Researcher: The target is a bacterial CopC domain-containing protein: MQFMRMTGQALSIGLILSVLSVQALGHSALKGSFPAKGSELNVRPDTISLEFNGPVRLVKFELTVGGNKISTDFLAAAEPLGSYEISVGESSIGQFEADFSIIGADGHLVRDTLSFSVK

The starting design is a 65-residue minibinder: DEEEKEILIKILKILQKIAKKLEYILKQDNKGNKIYDLDDDELEIVANMYIKTKEAIKAVKKELQ

Co-folded model of the target and the binder:
């Protein structure tokens, strides 16, 4: 199931009502990312980019490769932004997982993940 | 007016100290580990306190202009 990062048209019909209940639980704010969710890269990225549907405050960003924590330049944001770029520290190839959290305009925490691999 | 300005400066310094402590609670170390292991409810509370403290700092600075 590929999601198009080119925005504007996630109009799958017949399943909208049933899928809305599932999608609302996990993915309400993230519009896109680099690396893309589920992608496979041949070169380790120097940065991870997160693009949100609107201004949010990124307050947690934890990165692992193969389950091992990786340092980044992440700092909790007090100012809302629509996008973030986070520098990736020294890391191996493997399965990358980013576990991040935002504070939305309503003051509530929303948690999400981004996974990709580097070979 | 001068007395009010002195009070605002003291408030600003206190808010800045609070913001620094909250920032530290939210930090990761240089290996990517959390300095404090906050659950989601705790993170929501602490992050909102940080956000509101930084907003208050901005408001006090604007008043002191």
């Amino acid at each position: 199931m590929q999601f198009m990062r080119m925005t504007g048209q996630a109009l799958s019909i017949g399943l909208i009502l049933s899928v809305l209940s599932v999608q609302a639980l996990g993915h309400s704010a993230l519009k896109g990312s680099f690396p893309a969710k589920g992608s496979e890269l041949n070169v380790r990225p120097d940065t991870i980019s997160l693009e949100f549907n609107g201004p949010v405050r990124l307050v947690k960003f934890e990165l692992t490769v193969g389950g091992n924590k990786i340092s980044t330049d992440f700092l909790a944001a007090a100012e809302p932004l629509g996008s973030y770029e986070i520098s990736v520290g020294e890391s191996s190839i493997g399965q990358f997982e980013a576990d991040f959290s935002i504070i939305g305009a309503d003051g509530h925490l929303v948690r999400d993940t981004l996974s990709f691999s580097v070979k | 007016d001068e007395e009010e300005k002195e009070i605002l400066i003291k408030i600003l310094k206190i808010l800045q100290k609070i913001a620094k402590k909250l920032e530290y609670i939210l930090k990761q170390d240089n290996k990517g580990n959390k300095i404090y292991d906050l659950d989601d409810d705790e993170l929501e509370i602490v992050a909102n306190m940080y956000i509101k403290t930084k907003e208050a700092i901005k408001a006090v600075k604007k008043e002191l202009q």

How does it sit?

Modeller: All structures and binding outcomes here are computed; none is measured. The binder's second helix makes most of the contacts. Its Leu43, Ala47 and Ile51 cover a strand surface including target Val59, Ile103 and Leu109. Binder Glu44 hydrogen-bonds to target His108 and the Leu109 backbone, and binder Asn48 to the target Gly107 backbone. Binder Asp40, Glu55 and Lys58 form salt bridges with target Arg111, Arg57 and Glu79, respectively. Both helices also meet the target loop carrying Ala76 and Ala78.

Researcher: With that as the parent sequence, what does p.Asp40Glu + p.Lys54Met do?

Modeller: Computed binding goes down. On helix 2, the longer Glu40 still touches target Leu109 and pairs with Arg111, while Met54 rests on target Ala78 as lysine does. These contacts don't explain the drop.

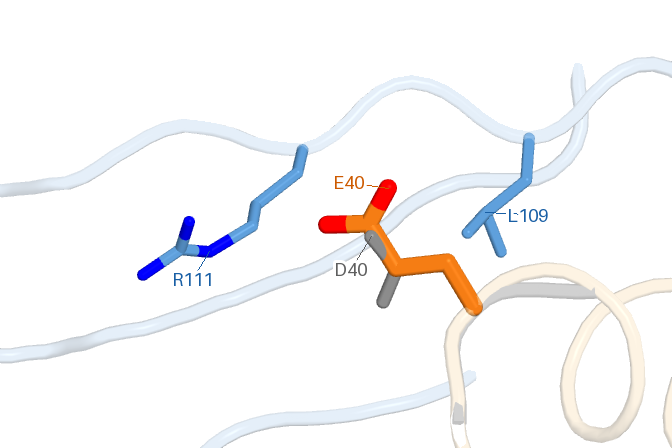
The p.Asp40Glu swap beside target Leu109 and Arg111, with the old side chain gray, the new one orange and target residues blue. Throughout, dashed lines are the polar contacts of just the one model drawn; the discussion ignores those that don't recur across predictions.

Researcher: What about p.Lys21Ala + p.Lys34Glu?

Modeller: The predicted effect is about neutral, so the parent stays. Position 21, on helix 1, has no lasting contact either way. The loop swap at 34 removes both a salt bridge with target Glu62 and a like-charge approach to Lys60, which may offset each other. Binder Asn30 also replaces Gln28 in bonding to the target Phe61 backbone.

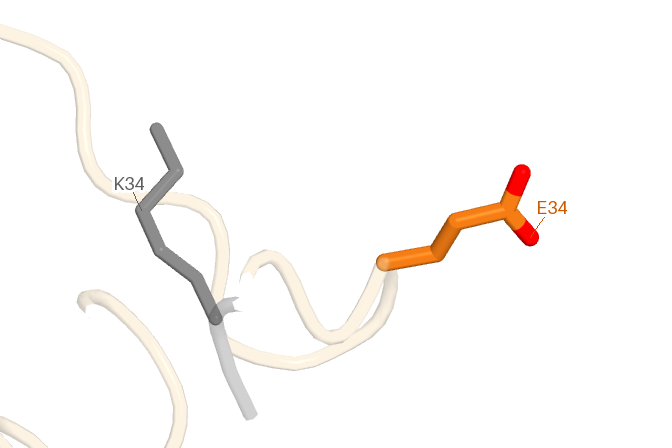
The p.Lys34Glu swap, with the old binder overlaid on the new pose and no target residue near enough to draw.

Researcher: And p.Gln28Glu + p.Lys54Tyr?

Modeller: Computed binding hardly moves, and neither swap is kept. Tyr54 retains the contact with target Ala78 and adds packing and a hydrogen bond to Glu79. On helix 1, Glu28 loses glutamine's bond to the target Phe61 backbone, possibly cancelling a gain.

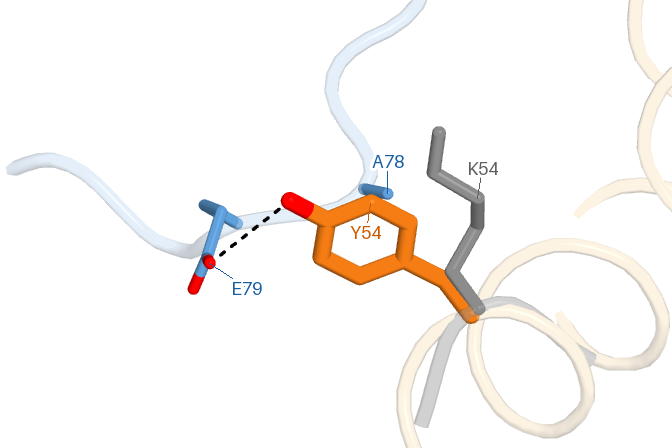
The p.Lys54Tyr swap with target Ala78 and Glu79.

Researcher: How does p.Gly32Arg + p.Glu44Phe fare?

Modeller: The predicted effect is strongly negative, and the mutant cannot be placed reliably. In the parent, loop residue Gly32 only grazes the target, whereas Glu44 makes hydrogen bonds that a phenylalanine side chain cannot. That suggests a cause, though either swap could contribute.

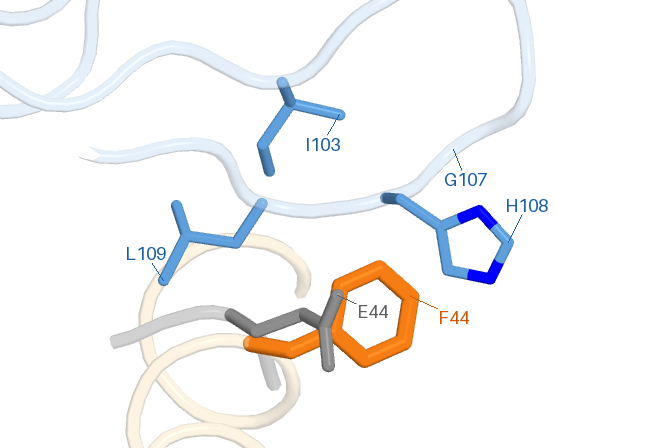
The p.Glu44Phe swap among target Ile103, Gly107, His108 and Leu109.

Researcher: What happens with p.Lys31Pro + p.Glu44Met?

Modeller: Computed binding goes down sharply, and the binder shifts. Met44 still lies against target His108 and Leu109 but loses the hydrogen bonds, so packing alone may be insufficient. Pro31 touches target Ser71 more closely than lysine does, but could distort the end of helix 1.

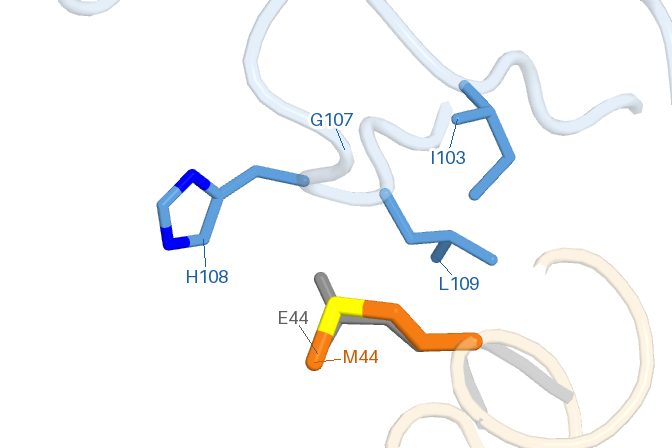
The p.Glu44Met swap near target His108 and Leu109.

Researcher: And p.Glu44Tyr + p.Lys54Leu?

Modeller: This mutant has a large negative predicted effect, with no dependable placement. Tyrosine can hydrogen-bond, but its bulky ring probably cannot reproduce glutamate's approach to the target Leu109 backbone. Whether Leu54 keeps lysine's contact with target Ala78 is unknown.

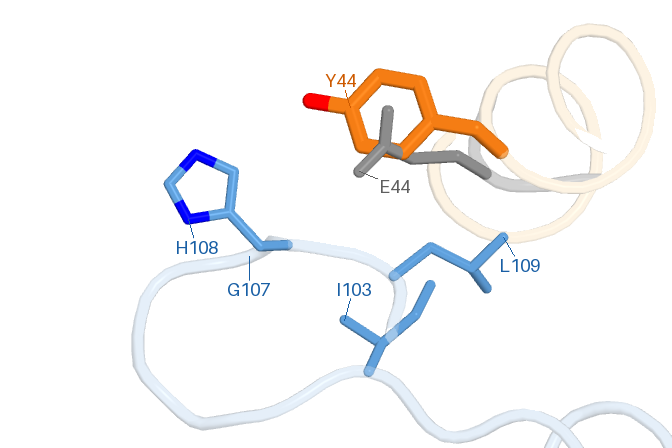
The p.Glu44Tyr swap near target His108 and Leu109.

Researcher: What does p.Asp29Tyr + p.Tyr50Phe do?

Modeller: Computed binding goes up, and this becomes the parent sequence. On helix 1, Asp29 has no stable contact, whereas Tyr29 lies against target Lys60 and hydrogen-bonds to it. Phe50, on helix 2, keeps touching target Ala78 without the hydroxyl. The binder shifts: Gln28 loses its bond, while Asn30 bonds to the backbone of target Val59 and Phe61 and meets Phe74. The gain may come from this reseating, and neither swap can be credited alone.

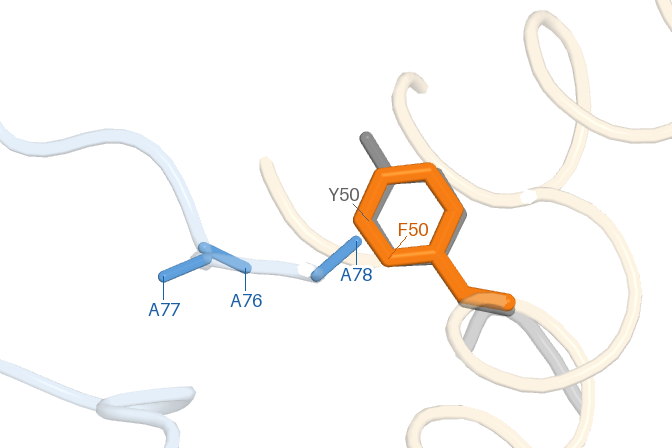
The p.Tyr50Phe swap beside target Ala76, Ala77 and Ala78.

Researcher: On that parent, what about p.Glu44Ser + p.Asn48Thr?

Modeller: The predicted effect is heavily negative, leaving no trustworthy pose. Binder Glu44 and Asn48 bond to the target backbone at Leu109 and Gly107. Both replacements are polar, but may be too short to reach.

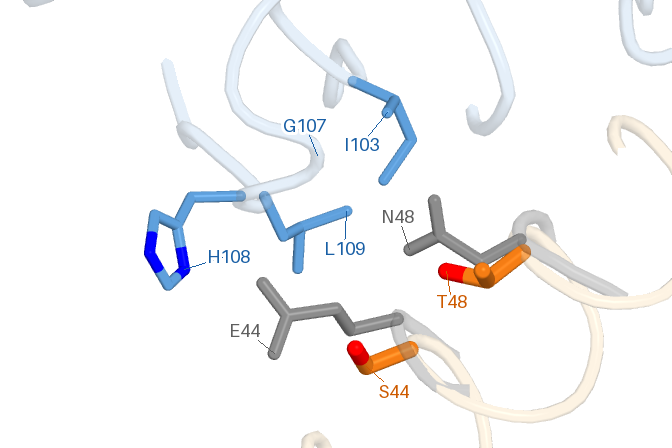
The p.Glu44Ser + p.Asn48Thr mutant overlaid on the parent's pose, near target Gly107, His108 and Leu109.

Researcher: And p.Asp40Ser + p.Phe50Lys?

Modeller: Computed binding goes far down, and the binder's position is uncertain. Serine cannot replace aspartate's salt bridge with target Arg111, and lysine puts a charge where phenylalanine meets nonpolar target Ala78. Either could be costly.

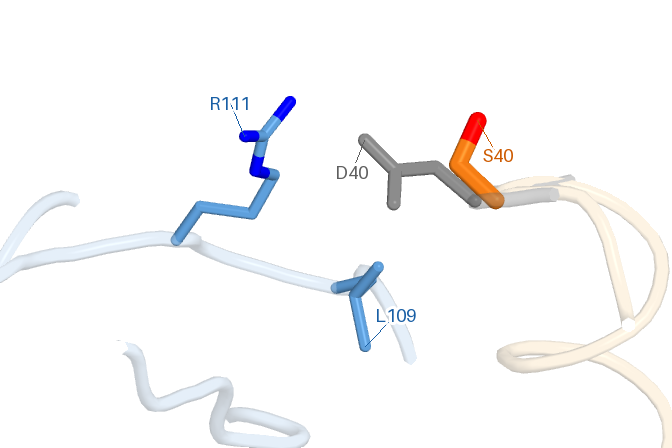
The p.Asp40Ser swap overlaid on the parent's pose, with target Leu109 and Arg111.

Researcher: How about p.Asn30Pro + p.Asn48His?

Modeller: A strongly negative effect is predicted, without a reliable complex. Both binder asparagines bond to target backbone. Proline has no side-chain amide and tends to disrupt helices, while histidine's ring may fit poorly beside target Gly107.

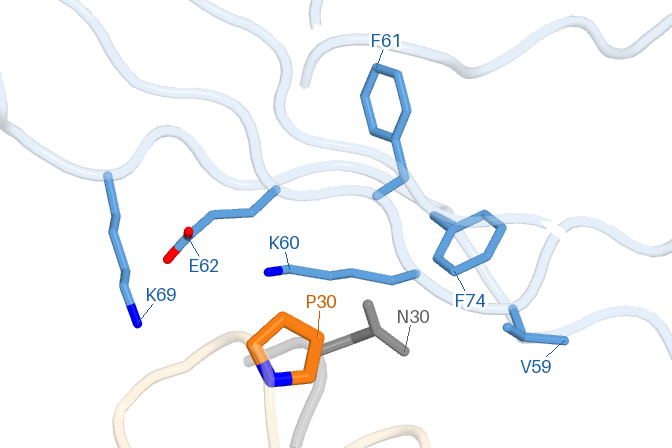
The p.Asn30Pro swap overlaid on the parent's pose, near target Val59, Phe61 and Phe74.

Researcher: What comes of p.Glu44Gln + p.Glu55Ala?

Modeller: Computed binding stays about level, so the parent is retained. Gln44 loses the hydrogen bond to target His108 but keeps the packing and the Leu109 backbone bond. Given the other swaps at 44, reach and backbone bonding seem more important than charge. Ala55 gives up the salt bridge with target Arg57, which looks dispensable here.

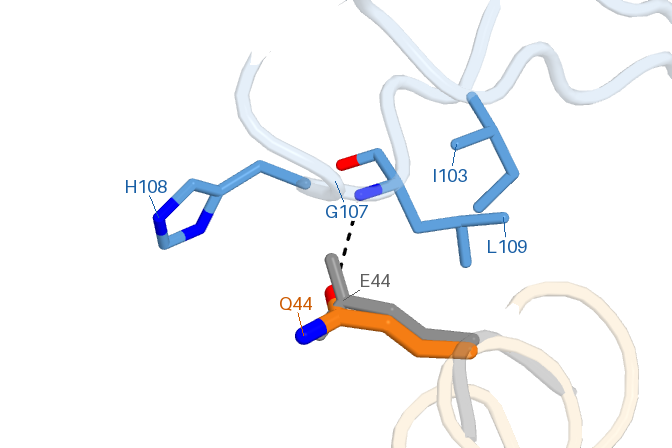
The p.Glu44Gln swap near target His108 and Leu109, with the old binder overlaid on the new pose.

Researcher: And p.Leu26Met + p.Leu43Glu?

Modeller: The predicted effect is very negative. Met26, on helix 1, keeps target Ala76 and adds Val59. Glu43 still touches target Leu109 and leaves Lys60, gaining a hydrogen bond to Ser101 and a salt bridge with Arg111. Those may not repay the cost of moving a charge from water onto a largely nonpolar patch. Binder Lys27 and Asp40 also lose packing.

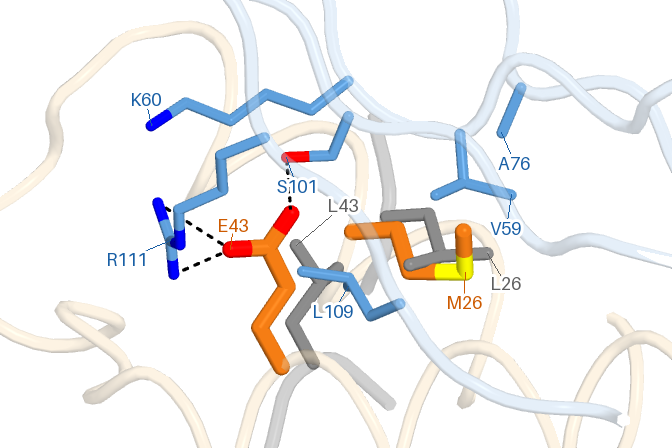
The p.Leu26Met + p.Leu43Glu swaps with target Val59, Lys60, Ala76, Ser101, Leu109 and Arg111.

Researcher: What about p.Asn30Ile + p.Glu44Ser?

Modeller: Computed binding goes down steeply, and no clear placement emerges. Isoleucine lacks the amide for bonding to target Val59 and Phe61, and serine probably falls short of target Leu109, so both helices may lose a backbone attachment.

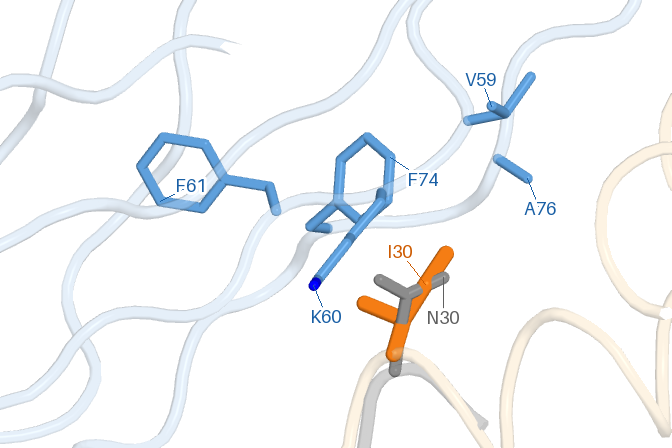
The p.Asn30Ile swap overlaid on the parent's pose, near target Val59, Phe61 and Phe74.

Researcher: How does p.Gly32Asp + p.Glu55Asp do?

Modeller: Its predicted effect is large and negative. The shorter Asp55 only brushes target Arg57, but alanine also loses that salt bridge without evident harm. Position 32 skims target Lys69 before and after, so the contacts explain little. Perhaps the binder's loop needs glycine's flexibility.

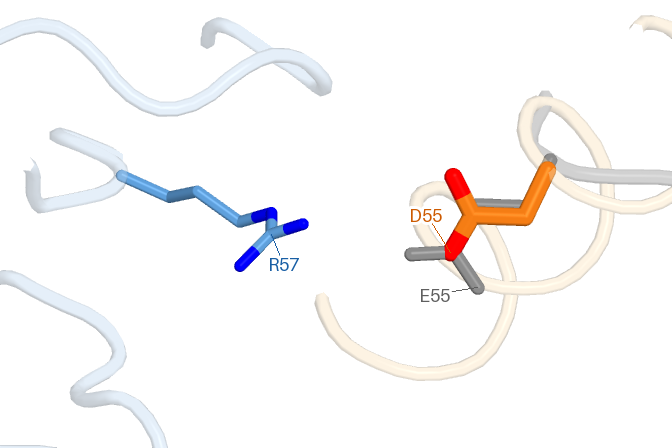
The p.Glu55Asp swap beside target Arg57.

Researcher: And p.Asp37Ala + p.Lys54Tyr?

Modeller: The predicted effect is positive, and both swaps join the parent sequence. Loop position 37 has no persistent contact with either side chain. Tyr54 keeps target Ala78 and adds packing and a hydrogen bond to Glu79. That plausibly helps, although the same swap gives no net gain alongside p.Gln28Glu in the earlier parent.

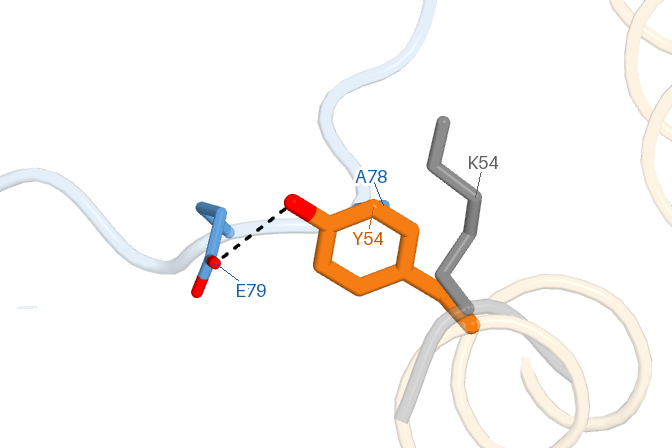
The p.Lys54Tyr swap beside target Ala78 and Glu79.

Researcher: What does p.Ala19Phe + p.Lys61Glu do?

Modeller: Computed binding goes up, making this the parent sequence. From helix 1, Phe19 reaches target Ala78, where alanine has no regular contact, and binder Phe50 now also meets target Ala76 and Ala77. Fuller cover of this nonpolar loop may explain the gain. Binder position 61, on helix 2, has no steady partner either way, and binder Lys58 loses its salt bridge with target Glu79.

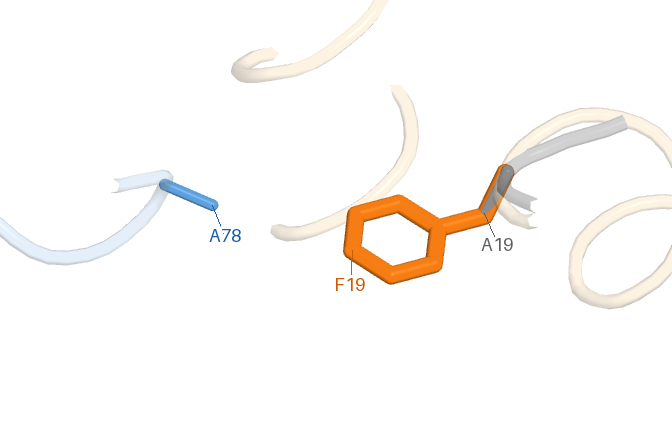
The p.Ala19Phe swap with target Ala78.

Researcher: And p.Phe19Tyr + p.Leu43Ile?

Modeller: Here the predicted effect is strongly negative. Tyr19 scarcely reaches target Ala78, and Ile43 keeps target Leu109 but loses Lys60. The added hydroxyl and the altered branching may each spoil a close fit, despite a new contact between binder Glu23 and target Leu75.

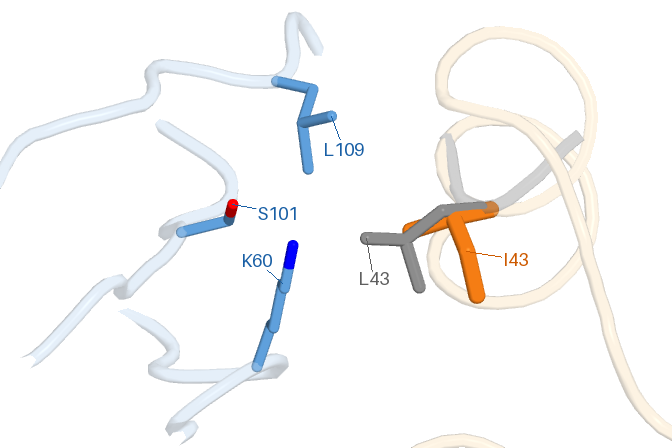
The p.Leu43Ile swap among target Lys60, Ser101 and Leu109.

Researcher: What about p.Leu26Phe + p.Asn30Trp?

Modeller: Computed binding goes down a long way. Phe26 touches target Ala76 as leucine does. Trp30 spreads over target Phe74, Leu75 and Ala76 and keeps the Val59 backbone bond, but loses the one to Phe61. Binder Lys27 and Phe50 lose contacts with the target loop, suggesting that the extra bulk unsettles the fit.

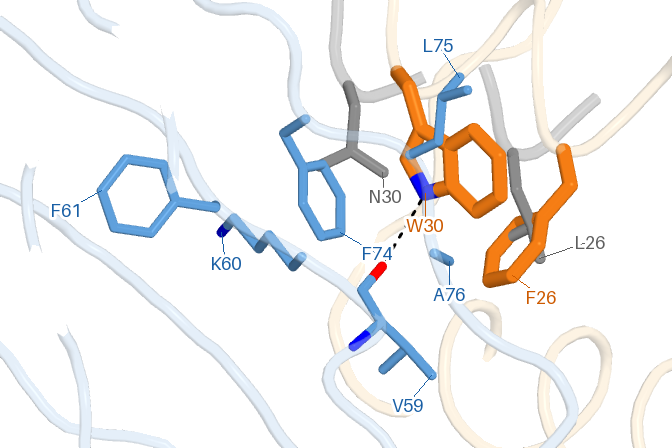
The p.Leu26Phe + p.Asn30Trp swaps near target Val59, Phe61, Phe74, Leu75 and Ala76.

Researcher: Which design is best overall?

Modeller: The one carrying p.Ala19Phe + p.Asp29Tyr + p.Asp37Ala + p.Tyr50Phe + p.Lys54Tyr + p.Lys61Glu. Its predicted binding is far better than the starting design's, and its interface is modelled with confidence: DEEEKEILIKILKILQKIFKKLEYILKQYNKGNKIYALDDDELEIVANMFIKTYEAIKAVEKELQ

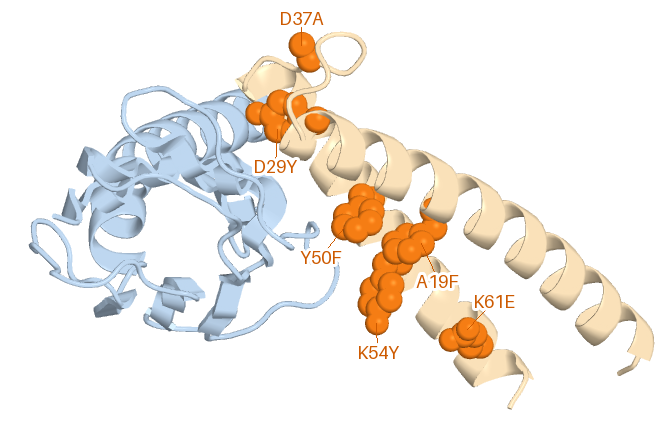
The whole final complex, with the target pale blue, the binder pale orange and side chains that differ from the start as orange spheres.

Researcher: So what does this target want from a binder?

Modeller: The predictions favor polar side chains that reach the backbone of its strands: Asn30 for target Val59 and Phe61, glutamate or glutamine at 44 for target Leu109, and Asn48 for target Gly107. Between these, they favor nonpolar Leu43, Ala47 and Ile51 over target Val59, Ile103 and Leu109, flanked by Tyr29 on target Lys60 and Asp40 paired with target Arg111. The target's alanine-rich loop appears to suit binder Leu26 and the aromatic rings of Phe19, Phe50 and Tyr54, with the tyrosine also bonding to target Glu79.

They disfavor mutants with short, aromatic or nonpolar residues at 44, replacements for Asn30 or Gly32, charge at 43 or 50, or different branching at 43. Because the swaps come in pairs, each preference is an inference, but together they favor preserving the backbone hydrogen bonds while extending close packing over the target loop.